# Side-chain swaps in a minibinder for a hemerythrin-like protein

The target was a hemerythrin-like metal-binding protein from Rhodocyclales.

Target sequence: MPIFWRPQFRIGHDDIDADHRYLILLINTVELVLRFPDDPRNVELALTELRRYAEDHFEREERIQIAYGYLHLDQHKLEHRALLAELDILVQRIHATLEDSDGGVEGVKAQSGEITAFLRKWLVDHVMKSDMQLVPLFRKSVVR

Starting binder sequence: QDIEALLEVAKSLVEIELEPDDIFVLYNIYKVLMKRISEIPQTEENKKVLEQVKERYEKAKANQ

Computed backbone of the complex, before any changes:
Amino acid sequence: MPIFWRPQFRIGHDDIDADHRYLILLINTVELVLRFPDDPRNVELALTELRRYAEDHFEREERIQIAYGYLHLDQHKLEHRALLAELDILVQRIHATLEDSDGGVEGVKAQSGEITAFLRKWLVDHVMKSDMQLVPLFRKSVVR
Amino acid sequence: QDIEALLEVAKSLVEIELEPDDIFVLYNIYKVLMKRISEIPQTEENKKVLEQVKERYEKAKANQ
């Protein structure tokens, strides 16, 4: 099931909120690629793009946290590293499924519901639990 | 089921303003839509969504 943007996701920094909107769309795109897997190379591209963008987003967010003097930056960076490690495990599992000589693409399709549920929780929990702690830093920006 | 999920992602794409439009996301959504076009009910809403995805993809591709 696709994730929809909700006002409750808003952190109040334009670049962070834009990244979160794009991550939602990217996770939804990965769901489509996994549900309609026609070419293992396209599955690999979807995972590569998600992994690349997630890392870029976390780096951007951390730079913003530095610029605003966020007191819990070190803890937040550790959470970002843990999230990337979880994503790496998922990517490796899908890669291994694709290399299965018996129905690799069909194996990915069979797992698509579980993988999508993981990715939804992966993003939404981080935004709602960790990124929401950033809101006070940006409060004047959100008023507009 | 799967077609409904495809249509929901396409609708979310047309609602999100990207600057610049991301060719990777647009390509993958457009590709799946076209591969499954015969399975998509041709309601006026669905026709509009399909045209909007196509237009954004072609525009993003031209700007590459």

All structures and changes in binding described here were predicted by computer, and none was measured.

## 1. V to W at position 9

The first candidate placed tryptophan in the binder's first helix, where V9 had nestled against target residues P2, N28 and L32. The swap was computed to be unfavorable, and the starting design remained the current lead. The model could not place this binder reliably, perhaps because the large ring did not fit a space suited to valine.

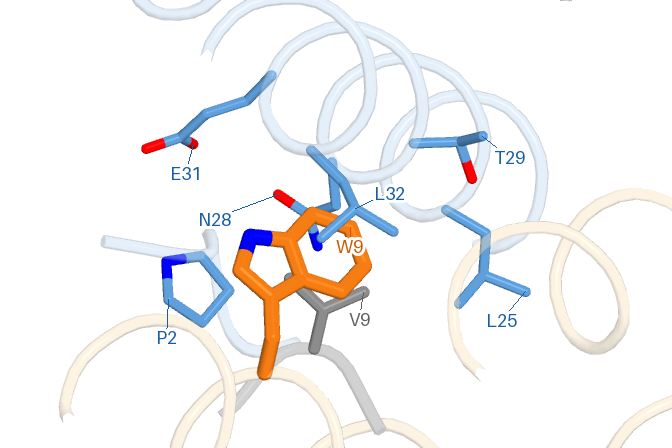
V to W at position 9 near target P2, N28 and L32, with the old side chain gray, the new one orange and target residues blue. Here and below, any dashes link polar atoms that lie close in one sampled model; the description keeps to bonds found in a majority of the models.

## 2. D to A at position 22

In the binder's loop, D22 touched and hydrogen-bonded to target Y22, but also lay near the negatively charged target E49. With alanine there, the candidate was more likely to bind, by the model, and became the current lead.

A22 rested against E49, while binder E19 gained packing and a backbone hydrogen bond with target Y22, plus a salt bridge to target R52. Relief from charge repulsion probably helped.

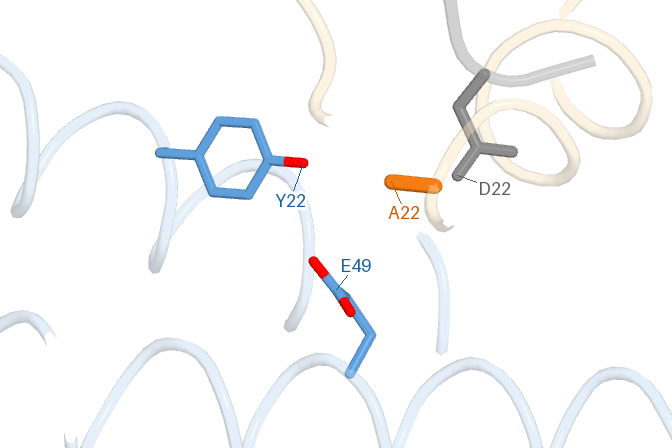
D to A at position 22 beside target Y22 and E49, with the old binder overlaid on the new pose.

## 3. S to Y at position 12, N to L at position 28

Binder S12, in the first helix, had no steady partner. Binder N28, in the second, touched target V33 and hydrogen-bonded to target N42. Together the swaps were computed to be favorable, and both were carried forward.

Y12 reached target I24 and L25 and hydrogen-bonded to the backbone of target R21, while L28 met target T29 and N42. Binder E19 lost its hydrogen bond and salt bridge. Covering more nonpolar surface may have outweighed that loss, though neither swap could be credited alone.

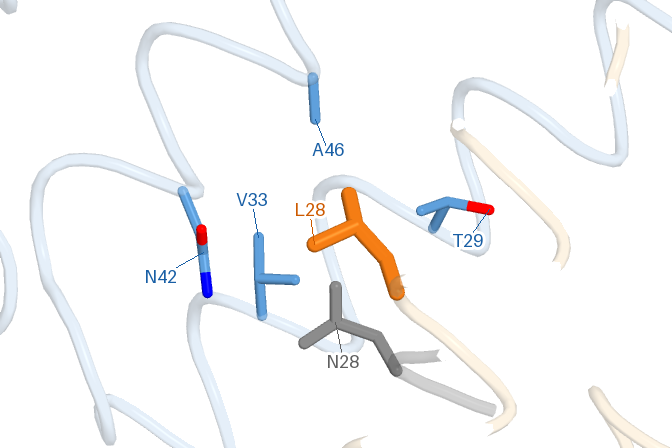
N to L at position 28 among target T29, V33, N42 and A46.

## 4. F to T at position 24

In the current lead, the second helix's F24 only grazed target E49. Threonine made the binder far more likely to bind, by the model, and was kept.

T24 sat against target L45 and E49, and binder V25 and L28 gained contacts with target L26 and V33, respectively. Removing a bulky, poorly engaged ring plausibly let the helix settle more snugly.

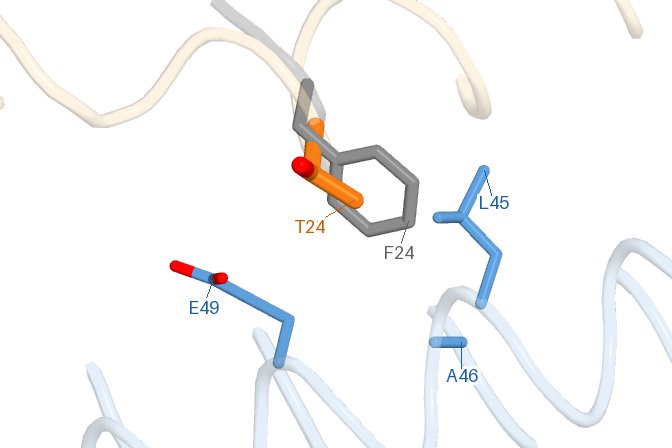
F to T at position 24 near target L45, A46 and E49.

## 5. K to H at position 31

Farther along that helix, K31 lightly brushed target D39 and N42. Histidine was computed to be unfavorable, so lysine stayed.

H31 hydrogen-bonded to N42. Elsewhere, binder Y12 reached target F4, and binder V25 gained a contact with target Y22 as binder I16 lost one. Giving up a positive charge near target D38 and D39 may have cost more than the new bond supplied.

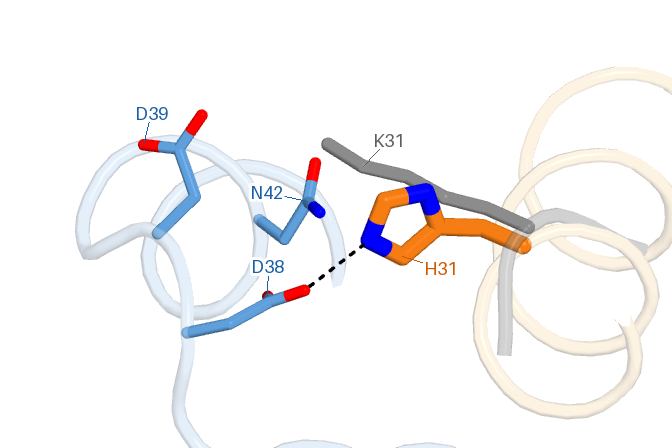
K to H at position 31 beside target D38, D39 and N42.

## 6. E to P at position 19

By now, binder loop residue E19 had no lasting contact with the target. The model judged the proline candidate more likely to bind, making it the current lead.

P19 lay against target Y22 and Y53, and binder Y12 and I16 both gained packing with target R21. Proline's ring suits aromatic surfaces, and its restricted backbone may also have steadied the loop.

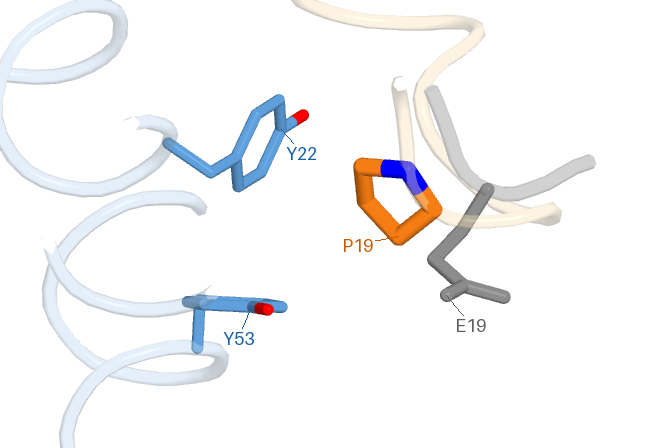
E to P at position 19 with target Y22 and Y53.

## 7. D to K at position 2, L to N at position 28

Early in the first helix, binder D2 formed a salt bridge with target R35 and touched target F36. Binder L28 spanned target T29, V33, N42, L45 and A46. This pair of swaps was computed to be unfavorable and was dropped.

K2 retained only F36, and the new asparagine only T29 and V33. Either the lost salt bridge or the thinner packing could have been responsible.

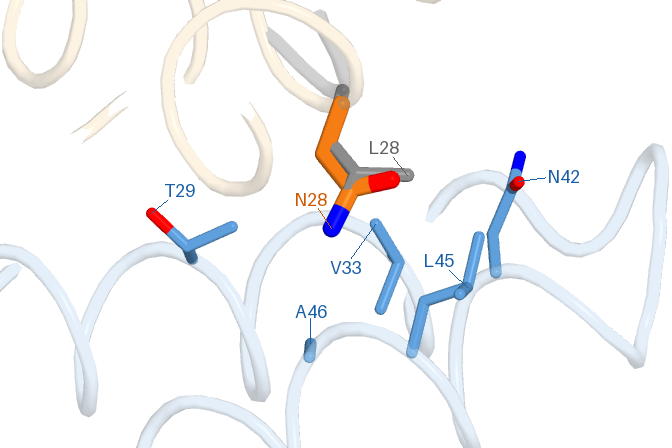
L to N at position 28 among target T29, V33, N42, L45 and A46.

## 8. D to E at position 2, L to E at position 28

This candidate put glutamate at the same two sites, replacing D2 beside target R35 and F36, and L28 in the patch around target V33 and L45. By the model, it was far less likely to bind, and the current lead stood.

E2 touched F36 without the salt bridge. E28 met target T29, V33 and N42 but not L45 or A46, and binder D21 came near the like-charged target E49. Partly burying a charge on a largely nonpolar patch was a plausible penalty, although the swaps were not separated.

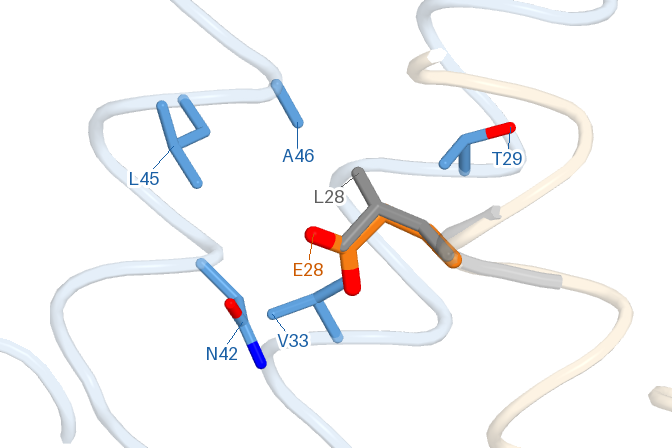
L to E at position 28 with target T29, V33, N42, L45 and A46.

## 9. L to F at position 6

L6, in the binder's first helix, leaned on target L32 and F36. The swap to phenylalanine was computed to be unfavorable, and leucine was retained.

F6 kept both partners and added target P2, E31 and R35. However, binder D2, A5 and E8 lost their packing with target F36, R35 and M1, respectively. The larger ring seemed to gain its contacts at its neighbors' expense.

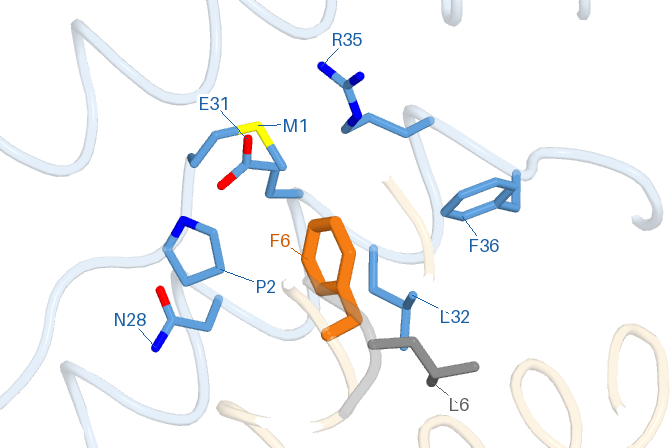
L to F at position 6 near target P2, E31, L32, R35 and F36.

## 10. E to A at position 8

Also in the first helix, E8 lay along target M1, P2 and F4. Alanine left predicted binding essentially unchanged and was not adopted.

A8 still touched P2 and F4, suggesting that neither the charge nor the reach to M1 contributed much.

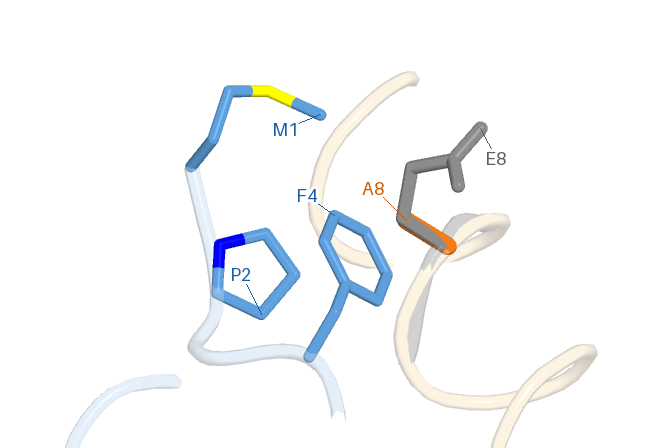
E to A at position 8 beside target M1, P2 and F4.

## 11. T to V at position 24

Binder T24, which contacted target L45 and E49, was swapped for the similarly shaped valine. The candidate was about as likely to bind, by the model, so threonine stayed.

V24 had the same partners. Compact shape apparently mattered more here than threonine's hydroxyl group.

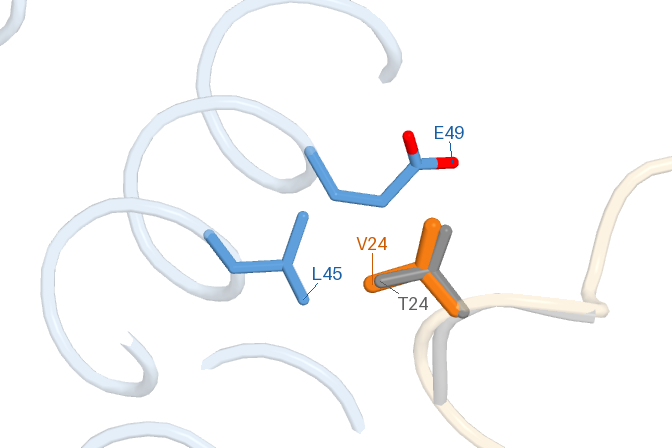
T to V at position 24 with target L45 and E49.

## 12. T to A at position 24, V to A at position 25

Two neighbors in the second helix were trimmed together: T24, against target L45 and E49, and V25, against target L25 and L26. The model found the result less likely to bind, and neither swap was kept.

A24 held the same contacts, but A25 left both leucines and touched target Y22 instead. Binder Y12 and I16 also lost packing with target R21 and Y22, respectively. Losing the leucine contacts was a likely cause, but a cost at position 24 could not be excluded.

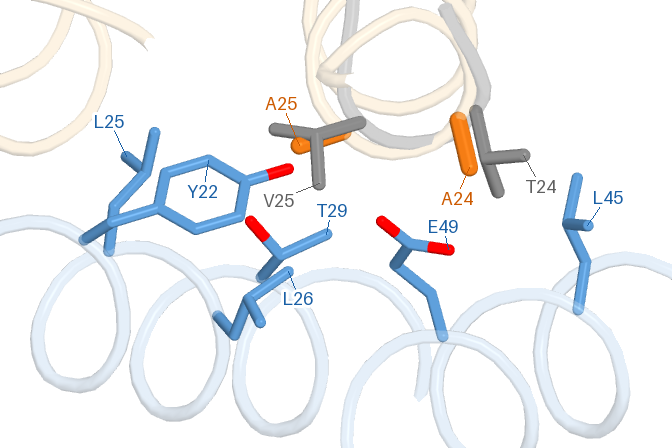
T to A at position 24 and V to A at position 25 near target Y22, L25, L26, L45 and E49.

## 13. D to K at position 2

Here lysine alone replaced binder D2, with its salt bridge to target R35 and its contact with target F36. The charge reversal was computed to be roughly neutral, leaving the current lead in place.

K2 lay against both residues and hydrogen-bonded to the R35 backbone, possibly compensating for the salt bridge. This pointed to position 28 as the likelier source of the setback in candidate 7.

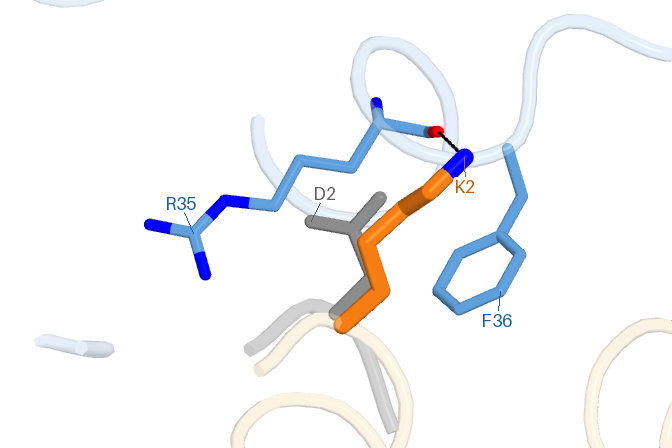
D to K at position 2 beside target R35 and F36.

## 14. E to I at position 17, R to H at position 36

Binder loop residue E17 had no regular partner, while R36, in the second helix, touched target F36 and formed a salt bridge with target D38. Predicted binding hardly moved, and the swaps were set aside.

I17 likewise found no steady contact. H36 stayed against F36 and hydrogen-bonded to D38, so one polar interaction may have stood in for another.

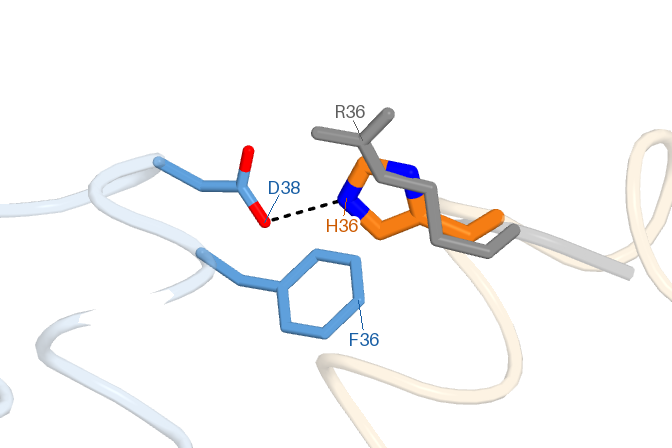
R to H at position 36 with target F36 and D38.

## 15. P to W at position 19

The binder loop's P19 rested on target Y22 and Y53. Tryptophan made the candidate less likely to bind, by the model, and proline remained.

W19 touched both tyrosines and added a hydrogen bond to Y53. However, binder I16 lost target R21, and binder D21 approached the like-charged target E49. Extra bulk, or the loss of proline's rigidity, may have shifted the loop.

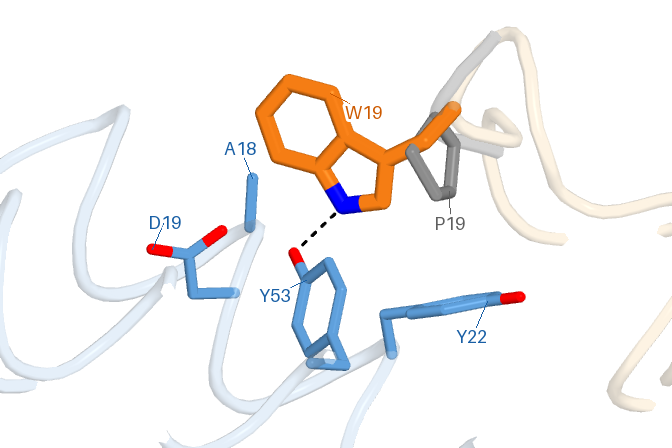
P to W at position 19 near target A18, D19, Y22 and Y53.

## 16. Y to W at position 27, K to R at position 35

On the binder's second helix, Y27 skimmed target L45 and K35 touched target D38. The double swap made no clear difference to computed binding and was not carried forward.

W27 engaged L45 more fully, and the new arginine added a salt bridge to D38. The contacts did not explain why no benefit followed.

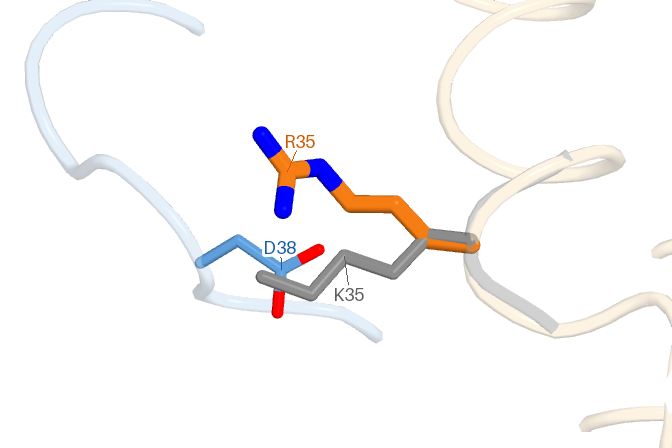
K to R at position 35 beside target D38.

## 17. M to E at position 34

M34, in the binder's second helix, made no persistent contact with the target. With glutamate, the model rated binding about equally likely, so methionine stayed.

E34 had no steady partner either, although binder V9 regained contact with target L32. The position probably tolerated a charge because it lay away from the interface.

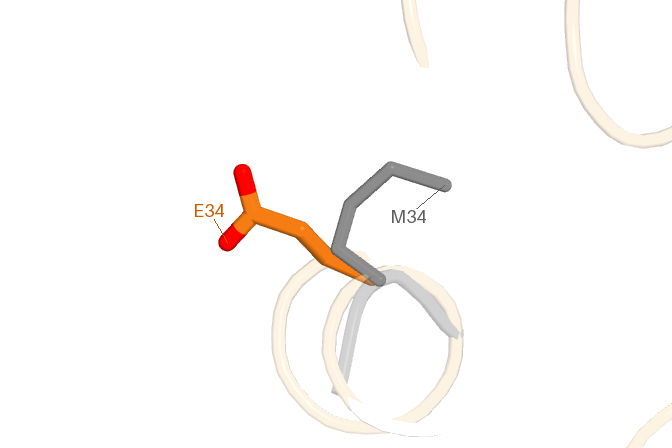
M to E at position 34, with no target residue close enough to draw.

## What the predictions favored

The best design overall was candidate 6, which the model rated far more likely to bind than the start. It carried S to Y at position 12, E to P at position 19, D to A at position 22, F to T at position 24 and N to L at position 28.

Final binder sequence: QDIEALLEVAKYLVEIELPPDAITVLYLIYKVLMKRISEIPQTEENKKVLEQVKERYEKAKANQ

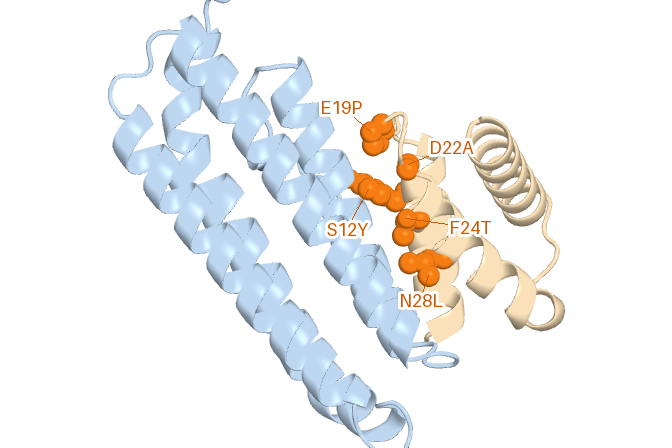
The final complex, with the target pale blue, the binder pale orange and side chains that differ from the start as orange spheres.

The predictions favored a largely nonpolar interface with closely fitted side chains. In the binder's first helix, that meant leucine at position 6 against target L32 and F36, and valine at 9 against target P2 and N28. Tyrosine at 12, part of a favorable pair of swaps, covered target I24 and L25. The loop did best with proline at 19 on target Y22 and Y53, and a small, uncharged residue at 22.

In the second helix, the model preferred compact threonine or valine at 24 beside target L45 and E49. Paired swaps also supported valine at 25 on target L25 and L26, and leucine at 28 across the patch around target V33. Lysine at 31, near acidic target residues, fared better than histidine. Binder positions 2, 8, 17, 27, 34, 35 and 36 each tolerated a change without a predicted gain.

The choices to avoid were large aromatic rings at binder positions 6, 9, 19 and 24, negative charge near target E49, trimming 24 and 25 together, and probably polar or charged residues at 28. Extra contacts from one side chain were no guarantee of better predicted binding, especially when its neighbors lost theirs.